Antibody Fv variants against a Rieske iron-sulfur domain

The target is a Rieske (2Fe-2S) iron-sulfur domain protein from Deinococci: MTENLIDVGAASDFPDNTMHPLELAGRSVLLVHQGGRFYALENRCTHKAYPLHTGELLEGAVKCEWHGAKFNLETGKPTLPAVKKVRLYDVRVQDGRVLVAIQEA

The starting antibody Fv is: VH: EVQLVQSGAEVKKPGSSVKVSCKASGGTLSNSEVSWVRQAPGQGLEWMGAILPFNGDTNYAQKFQGRVTITADESTSTAYMELSSLRSEDTAVYYCARQSFLEGYPDYWGQGTLVTVSS VL: NFMLTQPHSVSESPGKTVTISCTRSSGSIRFVAVQWYQQRPGSAPTTVIYEYNKRPSGVPDRFSGSIDSSSNSASLTISGLKTEDEADYYCQSVDPGPIEEVFGGGTKLTVL

Modelled complex:
Amino acid sequence: MTENLIDVGAASDFPDNTMHPLELAGRSVLLVHQGGRFYALENRCTHKAYPLHTGELLEGAVKCEWHGAKFNLETGKPTLPAVKKVRLYDVRVQDGRVLVAIQEA
Amino acid sequence: EVQLVQSGAEVKKPGSSVKVSCKASGGTLSNSEVSWVRQAPGQGLEWMGAILPFNGDTNYAQKFQGRVTITADESTSTAYMELSSLRSEDTAVYYCARQSFLEGYPDYWGQGTLVTVSS
Amino acid sequence: NFMLTQPHSVSESPGKTVTISCTRSSGSIRFVAVQWYQQRPGSAPTTVIYEYNKRPSGVPDRFSGSIDSSSNSASLTISGLKTEDEADYYCQSVDPGPIEEVFGGGTKLTVL
Repeated sequence: MTENLIDVGAASDFPDNTMHPLELAGRSVLLVHQGGRFYALENRCTHKAYPLHTGELLEGAVKCEWHGAKFNLETGKPTLPAVKKVRLYDVRVQDGRVLVAIQEA
Repeated sequence: EVQLVQSGAEVKKPGSSVKVSCKASGGTLSNSEVSWVRQAPGQGLEWMGAILPFNGDTNYAQKFQGRVTITADESTSTAYMELSSLRSEDTAVYYCARQSFLEGYPDYWGQGTLVTVSS
Repeated sequence: NFMLTQPHSVSESPGKTVTISCTRSSGSIRFVAVQWYQQRPGSAPTTVIYEYNKRPSGVPDRFSGSIDSSSNSASLTISGLKTEDEADYYCQSVDPGPIEEVFGGGTKLTVL
């Protein structure tokens, strides 16, 4: 398995407390900047495959707009009605650039 | 085996209301979403709304907002759809569907309830 | 608000392959999952594809789904057509604002 680091832009292009839908290596990814940290998760609620970027960024979580399932930014753990974790991707900031690690299968 | 059994066909006058029931037998509505979909004669499927029985949260199609009320009673494993201010164009077969939280699709459908609104 | 546009009808011979298209008028097809339903005359719909390309248990693998981002469309493909596949087929997706499920207009499949 190879890990593909993708440069998604300058960290300054992603204001604090914002969400950004991205297409990375054929995957729908949600980049989140909150509290000086970056998170990357699959941009799909595990309940009805609803996009998470249309929802609400809460402290430490993203809330799906459809039925209000929440996903923890650090663990991907859901609340009902979602029962499956959302996939997370490693994010690194190097030389002011945001890099997202995508595992190739 | 779970079955969704809906109430029988109804004939209604314009301006009245109808309340269709959808009862789960051989299972429950707990940990599921219940959706309501209608189909006018010769026409396609039209989503009306849905409910999460465990907390009562609902979503309604914009077209029906203000005329539709979806409720559920977990103790009887029954969901209800009430449509008010009926018009002739509300003549349709009304379906309920259940989606378990563990599934990504509706796993059971009711048999449909014909509601006829006569002018 | 958006629409899902399907051809009104398609036909093909038994044993052949048919593809039914579903074009989303606005918003990216990649962000909001597409489901496909089969409805035989006089029956309730059943799911044949969910989340673009997944099959419910019991649905034969000759049913498959795909998407094409450049045309903003999804497709249902049925290979090895059987006469029992004759039905109406609906694609379905979700409107993120306002939140509601949206069906395509339906496609009547005739197996001749």

The site is mostly loops: N43 to T54, E65 to H67, and L80 to K84, with a strand-and-turn stretch from P21 to S28 alongside. It mixes aromatic side chains, such as Y50 and W66, with charged ones, such as R44, K48 and E23. Antibody residues always carry VH or VL, and unlabelled residues are the target's. Numbering is sequential along each chain. Every structure and binding effect described here is predicted by computation, not measured.

Each design is built on the template, the best sequence so far. At first that is the starting Fv, which cannot be placed reliably on the target, so its residues have no assignable contacts.

Design 1 makes the edit VL P96E in CDR-L3, exchanging a rigid proline for a flexible acid. Predicted binding is about unchanged, and the edit is not kept. The pose stays uncertain, so there is no structural explanation to offer.

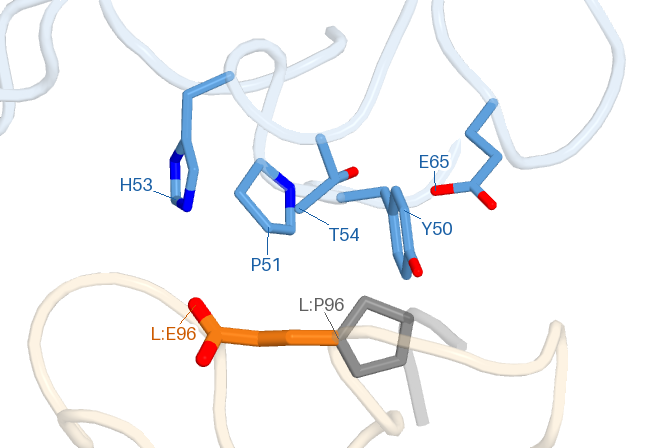
VL P96E near target Y50, P51 and E65, with the old side chain in gray, the new one in orange and target residues in blue. Each close-up shows one of several predicted models, with close polar atoms joined by dashes; only those that persist from model to model count as bonds in the text.

Design 2 pairs VH L52Q in CDR-H2 with VL E51I in CDR-L2, making one position polar and the other hydrophobic. It ranks worse and is dropped. Losing either the leucine's nonpolar surface or the glutamate's charge could be responsible, but there is no dependable pose to check against.

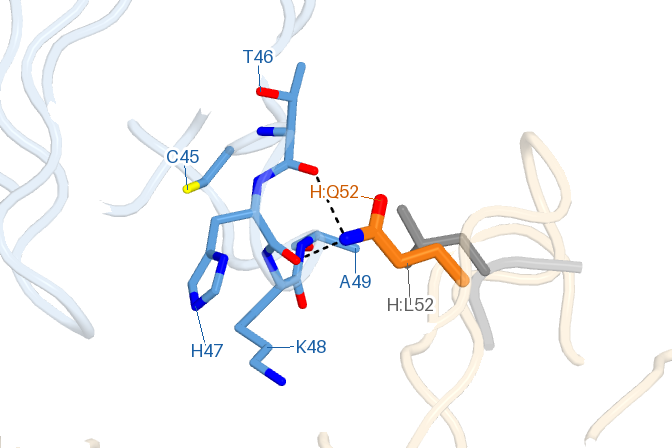
VH L52Q near target T46, H47 and K48, with the old binder superimposed on the new pose.

Design 3 puts a larger ring into CDR-H2 with VH L52F and a smaller, more polar one into CDR-H3 with VH F101H. The pair is computed to be unfavorable, and the template stands. The binding geometry is still unresolved.

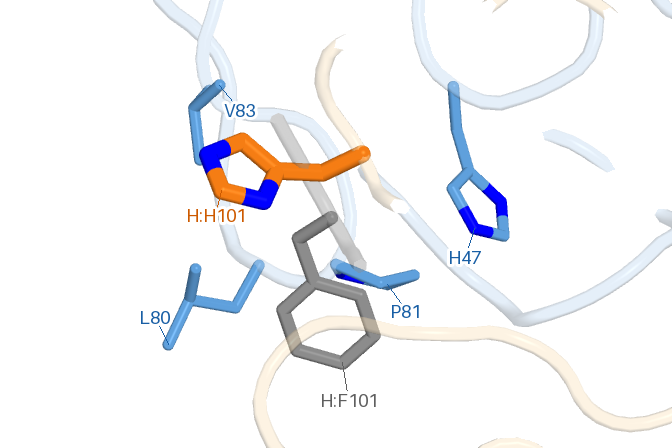
VH F101H with target H47, L80, P81 and V83.

Design 4 combines VH F101M with VL V94P in CDR-L3. Predicted binding is reduced, so neither is kept. Methionine lacks the flat face of phenylalanine, and proline constrains the backbone; with the Fv still unplaced, either is a possible cause.

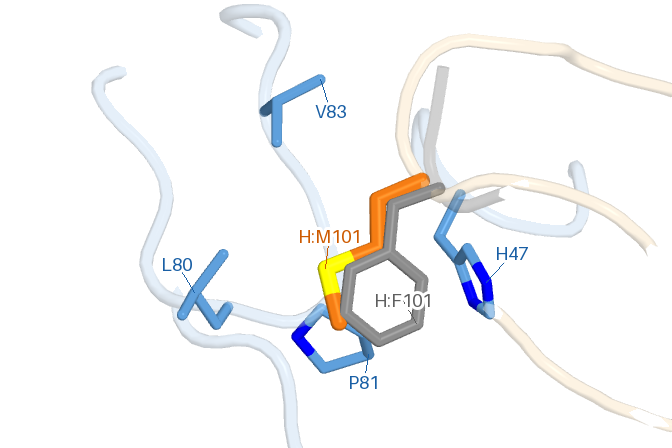
VH F101M with target H47, L80, P81 and V83.

Design 5 swaps one basic residue for another with VL R30K in CDR-L1 and removes an acid from CDR-L3 with VL E101H. It ranks worse than the template and is set aside. The lost negative charge is the bigger chemical change, though the uncertain model cannot assign blame.

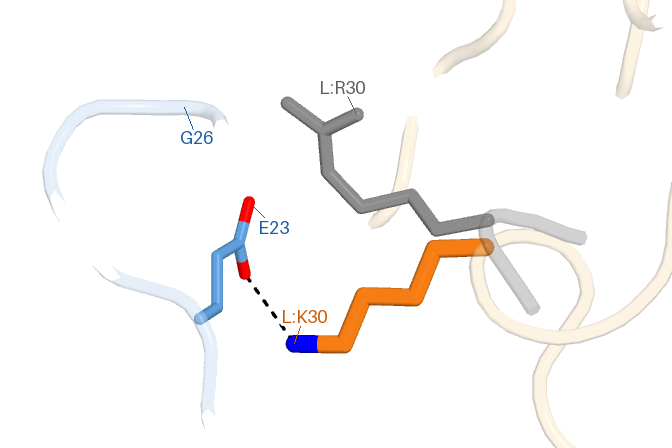
VL R30K beside target E23 and G26.

Design 6 shortens two side chains, with VH L52S and, in CDR-H3, VH Q99D. This is computed to be unfavorable and is not carried forward. The pose remains doubtful, so a loss of reach is only a guess.

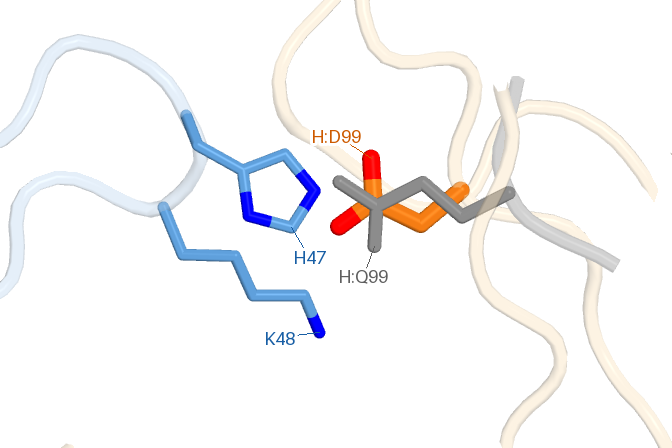
VH Q99D beside target H47 and K48.

Design 7 introduces two arginines, VH E33R in CDR-H1 and VL P96R. Predicted binding is reduced, and the template stays. No trustworthy pose emerges, but added positive charge may suit a site bearing R44, K48 and K84 poorly.

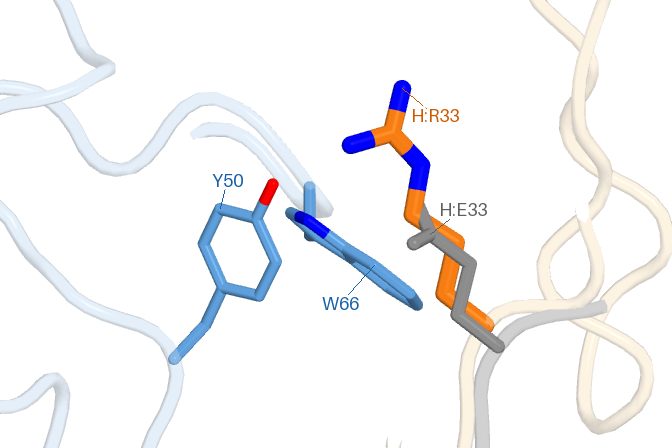
VH E33R near target Y50 and W66, with the old binder overlaid on the new pose.

Design 8 replaces the same acid with an aromatic, VH E33Y, and slightly enlarges a side chain with VL V94I. It ranks about the same, still without a settled pose, and is not adopted. The edits may both be neutral, or they may cancel.

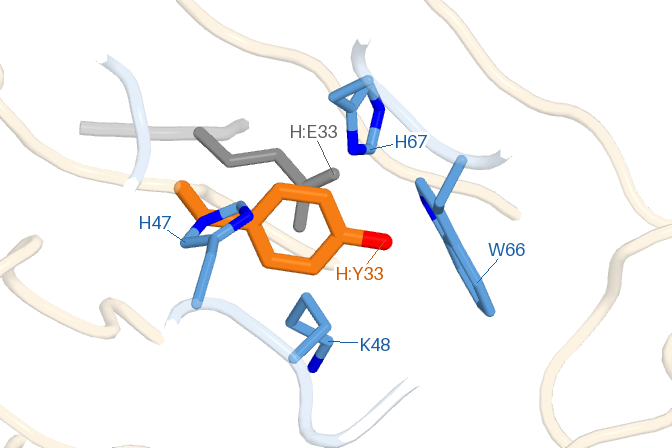
VH E33Y among target H47, K48, W66 and H67.

Design 9 takes VH E33R with VL P96G, which loosens the CDR-L3 backbone. It ranks worse and is dropped, its placement again unclear. Both designs with arginine at VH 33 lose ground while the one with tyrosine does not, which suggests a cost to reversing the charge, although that edit is never made alone.

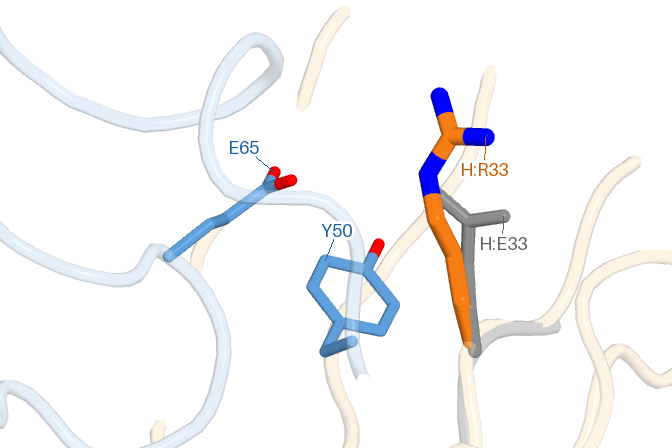
VH E33R near target Y50 and E65, with the old binder superimposed on the new pose.

Design 10 trims side chains with VH L52G and VH Q99S. The combination is computed to be unfavorable, and the template is retained. Removing so much side-chain surface may leave less to bury, but there are no reliable contacts to confirm it.

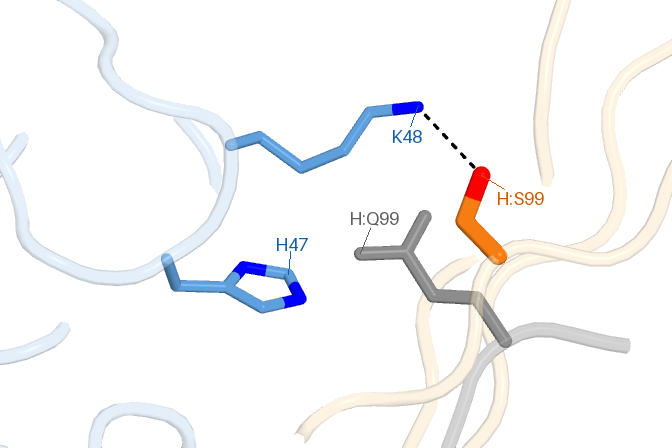
VH Q99S beside target H47 and K48.

Design 11 adds an acid to CDR-H3 with VH L102E and lengthens a CDR-L3 side chain with VL V94L. Predicted binding is improved, and this becomes the template. There is now an interpretable pose, in which VH E102 rests against V83 and VL L94 meets Y50 and W66. Leucine may reach those rings better than the beta-branched valine or isoleucine, and the acid may suit the neighborhood of K84. Their contributions cannot be separated.

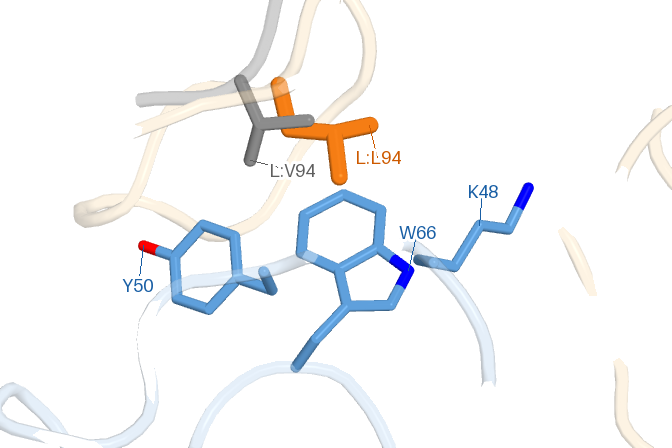
VL V94L with target K48, Y50 and W66.

Design 12 makes the single edit VH G104T in CDR-H3, where the glycine has no persistent contact with the target. It ranks better and takes over as the template. The threonine lies against H47 and K48, while VL E101 loses its contact with W66. The gain belongs to this edit, probably because a compact side chain fills empty space, and perhaps because it also stiffens the loop.

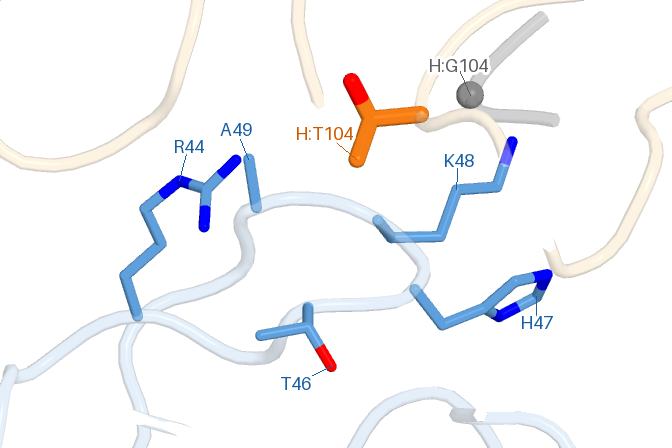
VH G104T against target T46, H47, K48 and A49.

Design 13 introduces two phenylalanines, VL V32F in CDR-L1 and VL L94F. In the template the valine touches Y50, and the leucine touches K48 and W66. Predicted binding is greatly improved, and both edits go forward. VL F32 covers Y50 and P51, and VL F94 contacts K48, Y50 and W66. More of CDR-L1 also engages, with VL R30 meeting E23 and VL F31 meeting P21 and H53, although VH Q99 no longer packs against K48. Broad rings plausibly match this aromatic and proline surface better than the smaller aliphatic groups, but the credit goes to the pair.

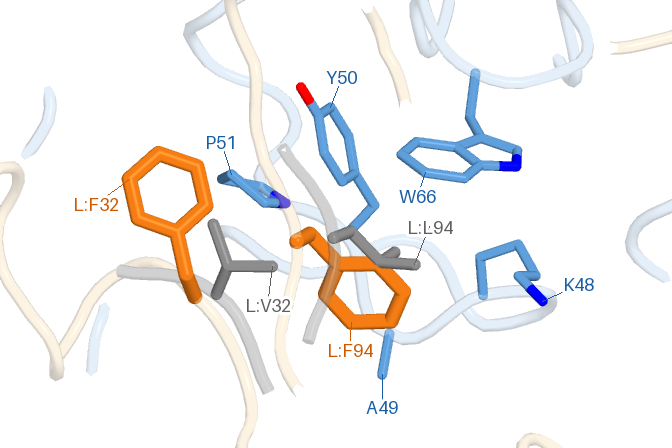
VL L94F and VL V32F with target K48, Y50, P51 and W66.

Design 14 is VH T104N alone, replacing a threonine that now sits against H47 and A49. The edit is computed to be unfavorable, so threonine stays. Asparagine only grazes T46 and H47. VH N59 gains a hydrogen bond to the W66 backbone, but VL F31 loses P51 and VL F32 loses Y50. The position seems to prefer threonine's branched, partly nonpolar shape to either a polar amide or no side chain.

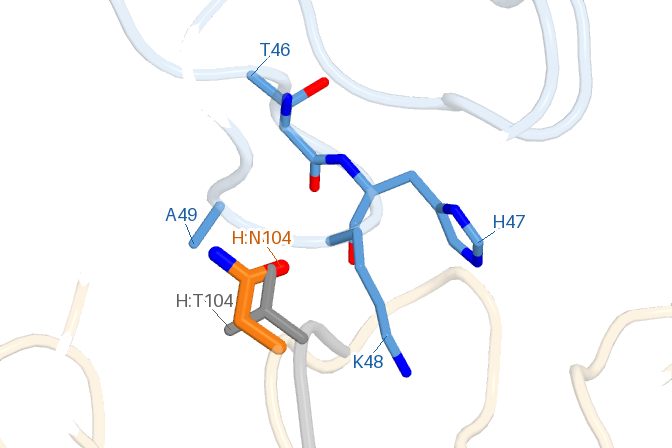
VH T104N beside target T46, H47, K48 and A49.

Design 15 combines VH Q99Y with VL R30L. The glutamine hydrogen-bonds to K48 and the H47 backbone, and the arginine lies against E23 in a salt bridge. The design ranks better and becomes the template. VH Y99 leans on K48, and VL L30 spreads across E23, G26 and R27. Around W66, VH E33 gains a hydrogen bond, VH N59 bonds to the backbone, and the framework residue VH W47 comes into contact. Meanwhile VH E102 loses V83, VL F31 loses P51 and VL F32 loses Y50. The new packing and closer hold on W66 apparently outweigh what is given up, though neither edit is isolated.

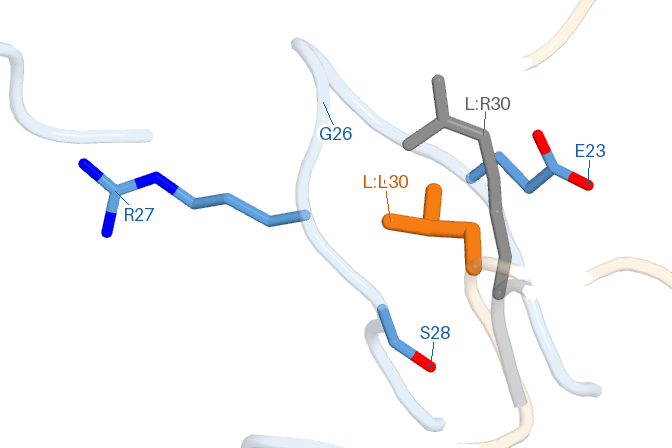
VL R30L with target E23, G26, R27 and S28.

Design 16 makes VL L30N and VL E101K. The leucine contacts E23, G26 and R27, while the glutamate lies against K48 and W66 and forms a salt bridge with K48. Predicted binding is sharply reduced, and both edits are dropped. VL N30 touches and hydrogen-bonds to E23 but gives up G26 and R27. VL K101 keeps only W66, and VL F94 loses K48. Turning a salt bridge into a pairing of like charges is the likeliest cause. That would fit design 5, although VL 30 changes there too.

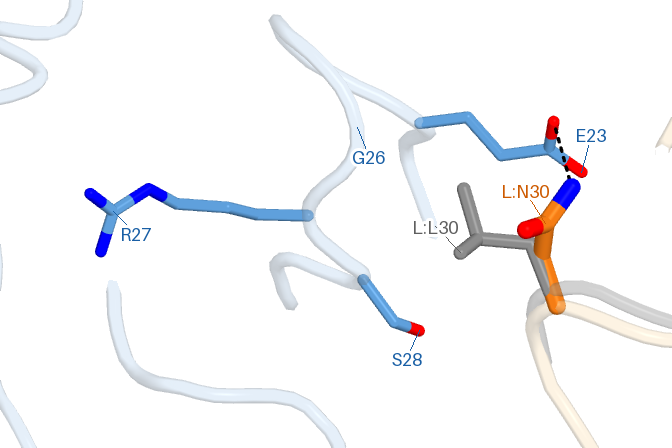
VL L30N with target E23, G26, R27 and S28.

Design 17 pairs VH D57E in CDR-H2 with VL F31V. The aspartate just brushes H67, and the phenylalanine spans P21, L22, E23 and H53. Predicted binding is essentially unchanged, and the template stays. VH E57 is equally peripheral, and VL V31 trades the ring's contacts for P51. Elsewhere VH E102 regains V83, and VH E33 stops packing against H67. The contacts do not readily explain why losing the ring costs so little.

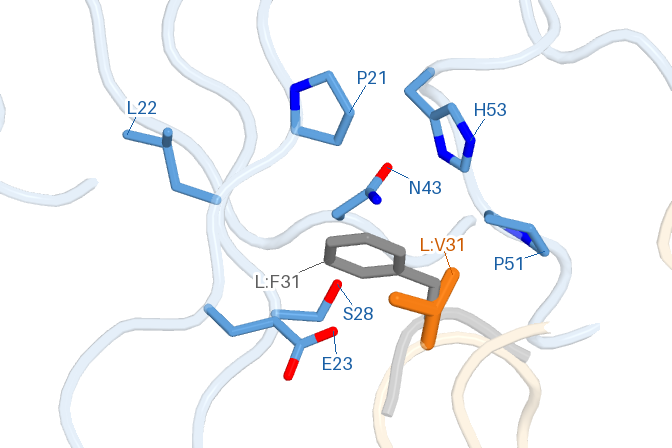
VL F31V among target P21, L22, E23, P51 and H53.

Design 18 makes VH N31L in CDR-H1 and VH Y99E. The asparagine has no lasting target contact, and the tyrosine rests on K48. It ranks about level with the template and is not adopted. VH L31 reaches L80 and P81 and hydrogen-bonds through its backbone to H47. VH E99 lies against K48 in a salt bridge, and VH E103 forms another with K84. However, VH F101 loses L80 and P81, and VH E33 loses H47. The leucine seems to take over surface that was already covered, and the salt bridges may barely repay the cost of desolvating their charges.

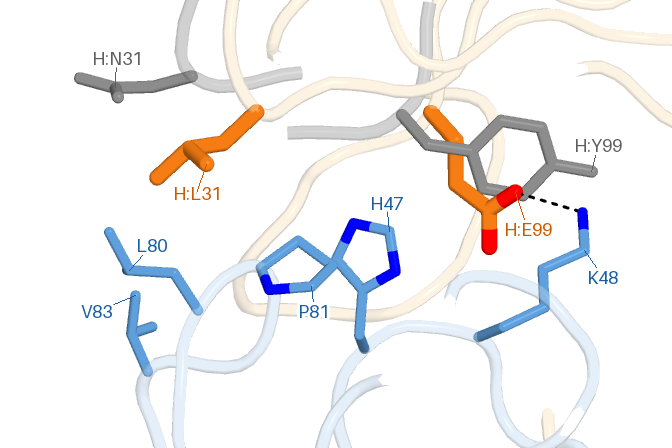
VH N31L and VH Y99E with target H47, K48, L80 and P81.

The best of the series is design 15, which ranks far better than the start and has a confidently predicted interface. Relative to the start it carries VH Q99Y, VH L102E, VH G104T, VL R30L, VL V32F and VL V94F.

Its sequence is: VH: EVQLVQSGAEVKKPGSSVKVSCKASGGTLSNSEVSWVRQAPGQGLEWMGAILPFNGDTNYAQKFQGRVTITADESTSTAYMELSSLRSEDTAVYYCARYSFEETYPDYWGQGTLVTVSS VL: NFMLTQPHSVSESPGKTVTISCTRSSGSILFFAVQWYQQRPGSAPTTVIYEYNKRPSGVPDRFSGSIDSSSNSASLTISGLKTEDEADYYCQSFDPGPIEEVFGGGTKLTVL

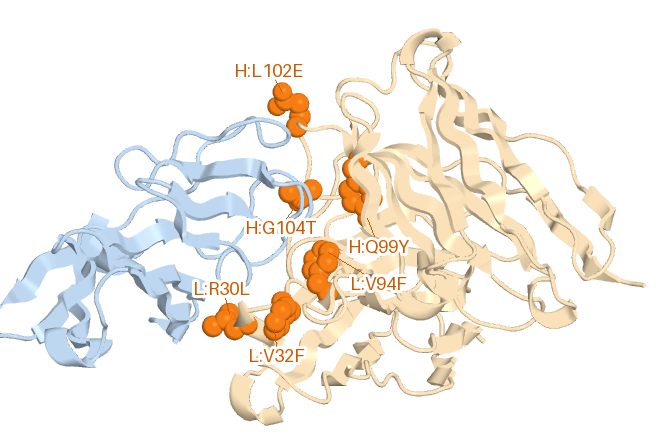
The whole final complex, with the target in pale blue, the binder in pale orange and side chains that differ from the start as orange spheres.

The predictions favor a binder that lays aromatic side chains over K48, Y50, P51 and W66. Phenylalanines at VL 32 and VL 94 together give the largest step. Threonine at VH 104, against the T46 to A49 loop, is the most cleanly supported choice, outranking both glycine and asparagine in single edits. Tyrosine at VH 99 and leucine at VL 30 are favored as a pair, even at the expense of polar bonds.

They also favor acids facing the site's basic residues. In the final model VH E33 and VL E101 form salt bridges with K48, and VL E51 pairs with R44. VH E102 bonds to K84 through its backbone, so the value of its charge is less certain. The patch around L80 and P81 is covered by hydrophobic side chains, VH L52, VH F54 and VH F101.

The changes to avoid, by these predictions, are positive charge at VH 33 or VL 101 and replacement of VH L52 or VH F101, with the caution that all of this evidence comes from paired edits, mostly in poorly placed models. VH 31, VH 57 and VL 31 appear more tolerant, as does VH 99 toward glutamate, but new contacts bring no predicted gain in those designs, where they come with the loss of existing ones.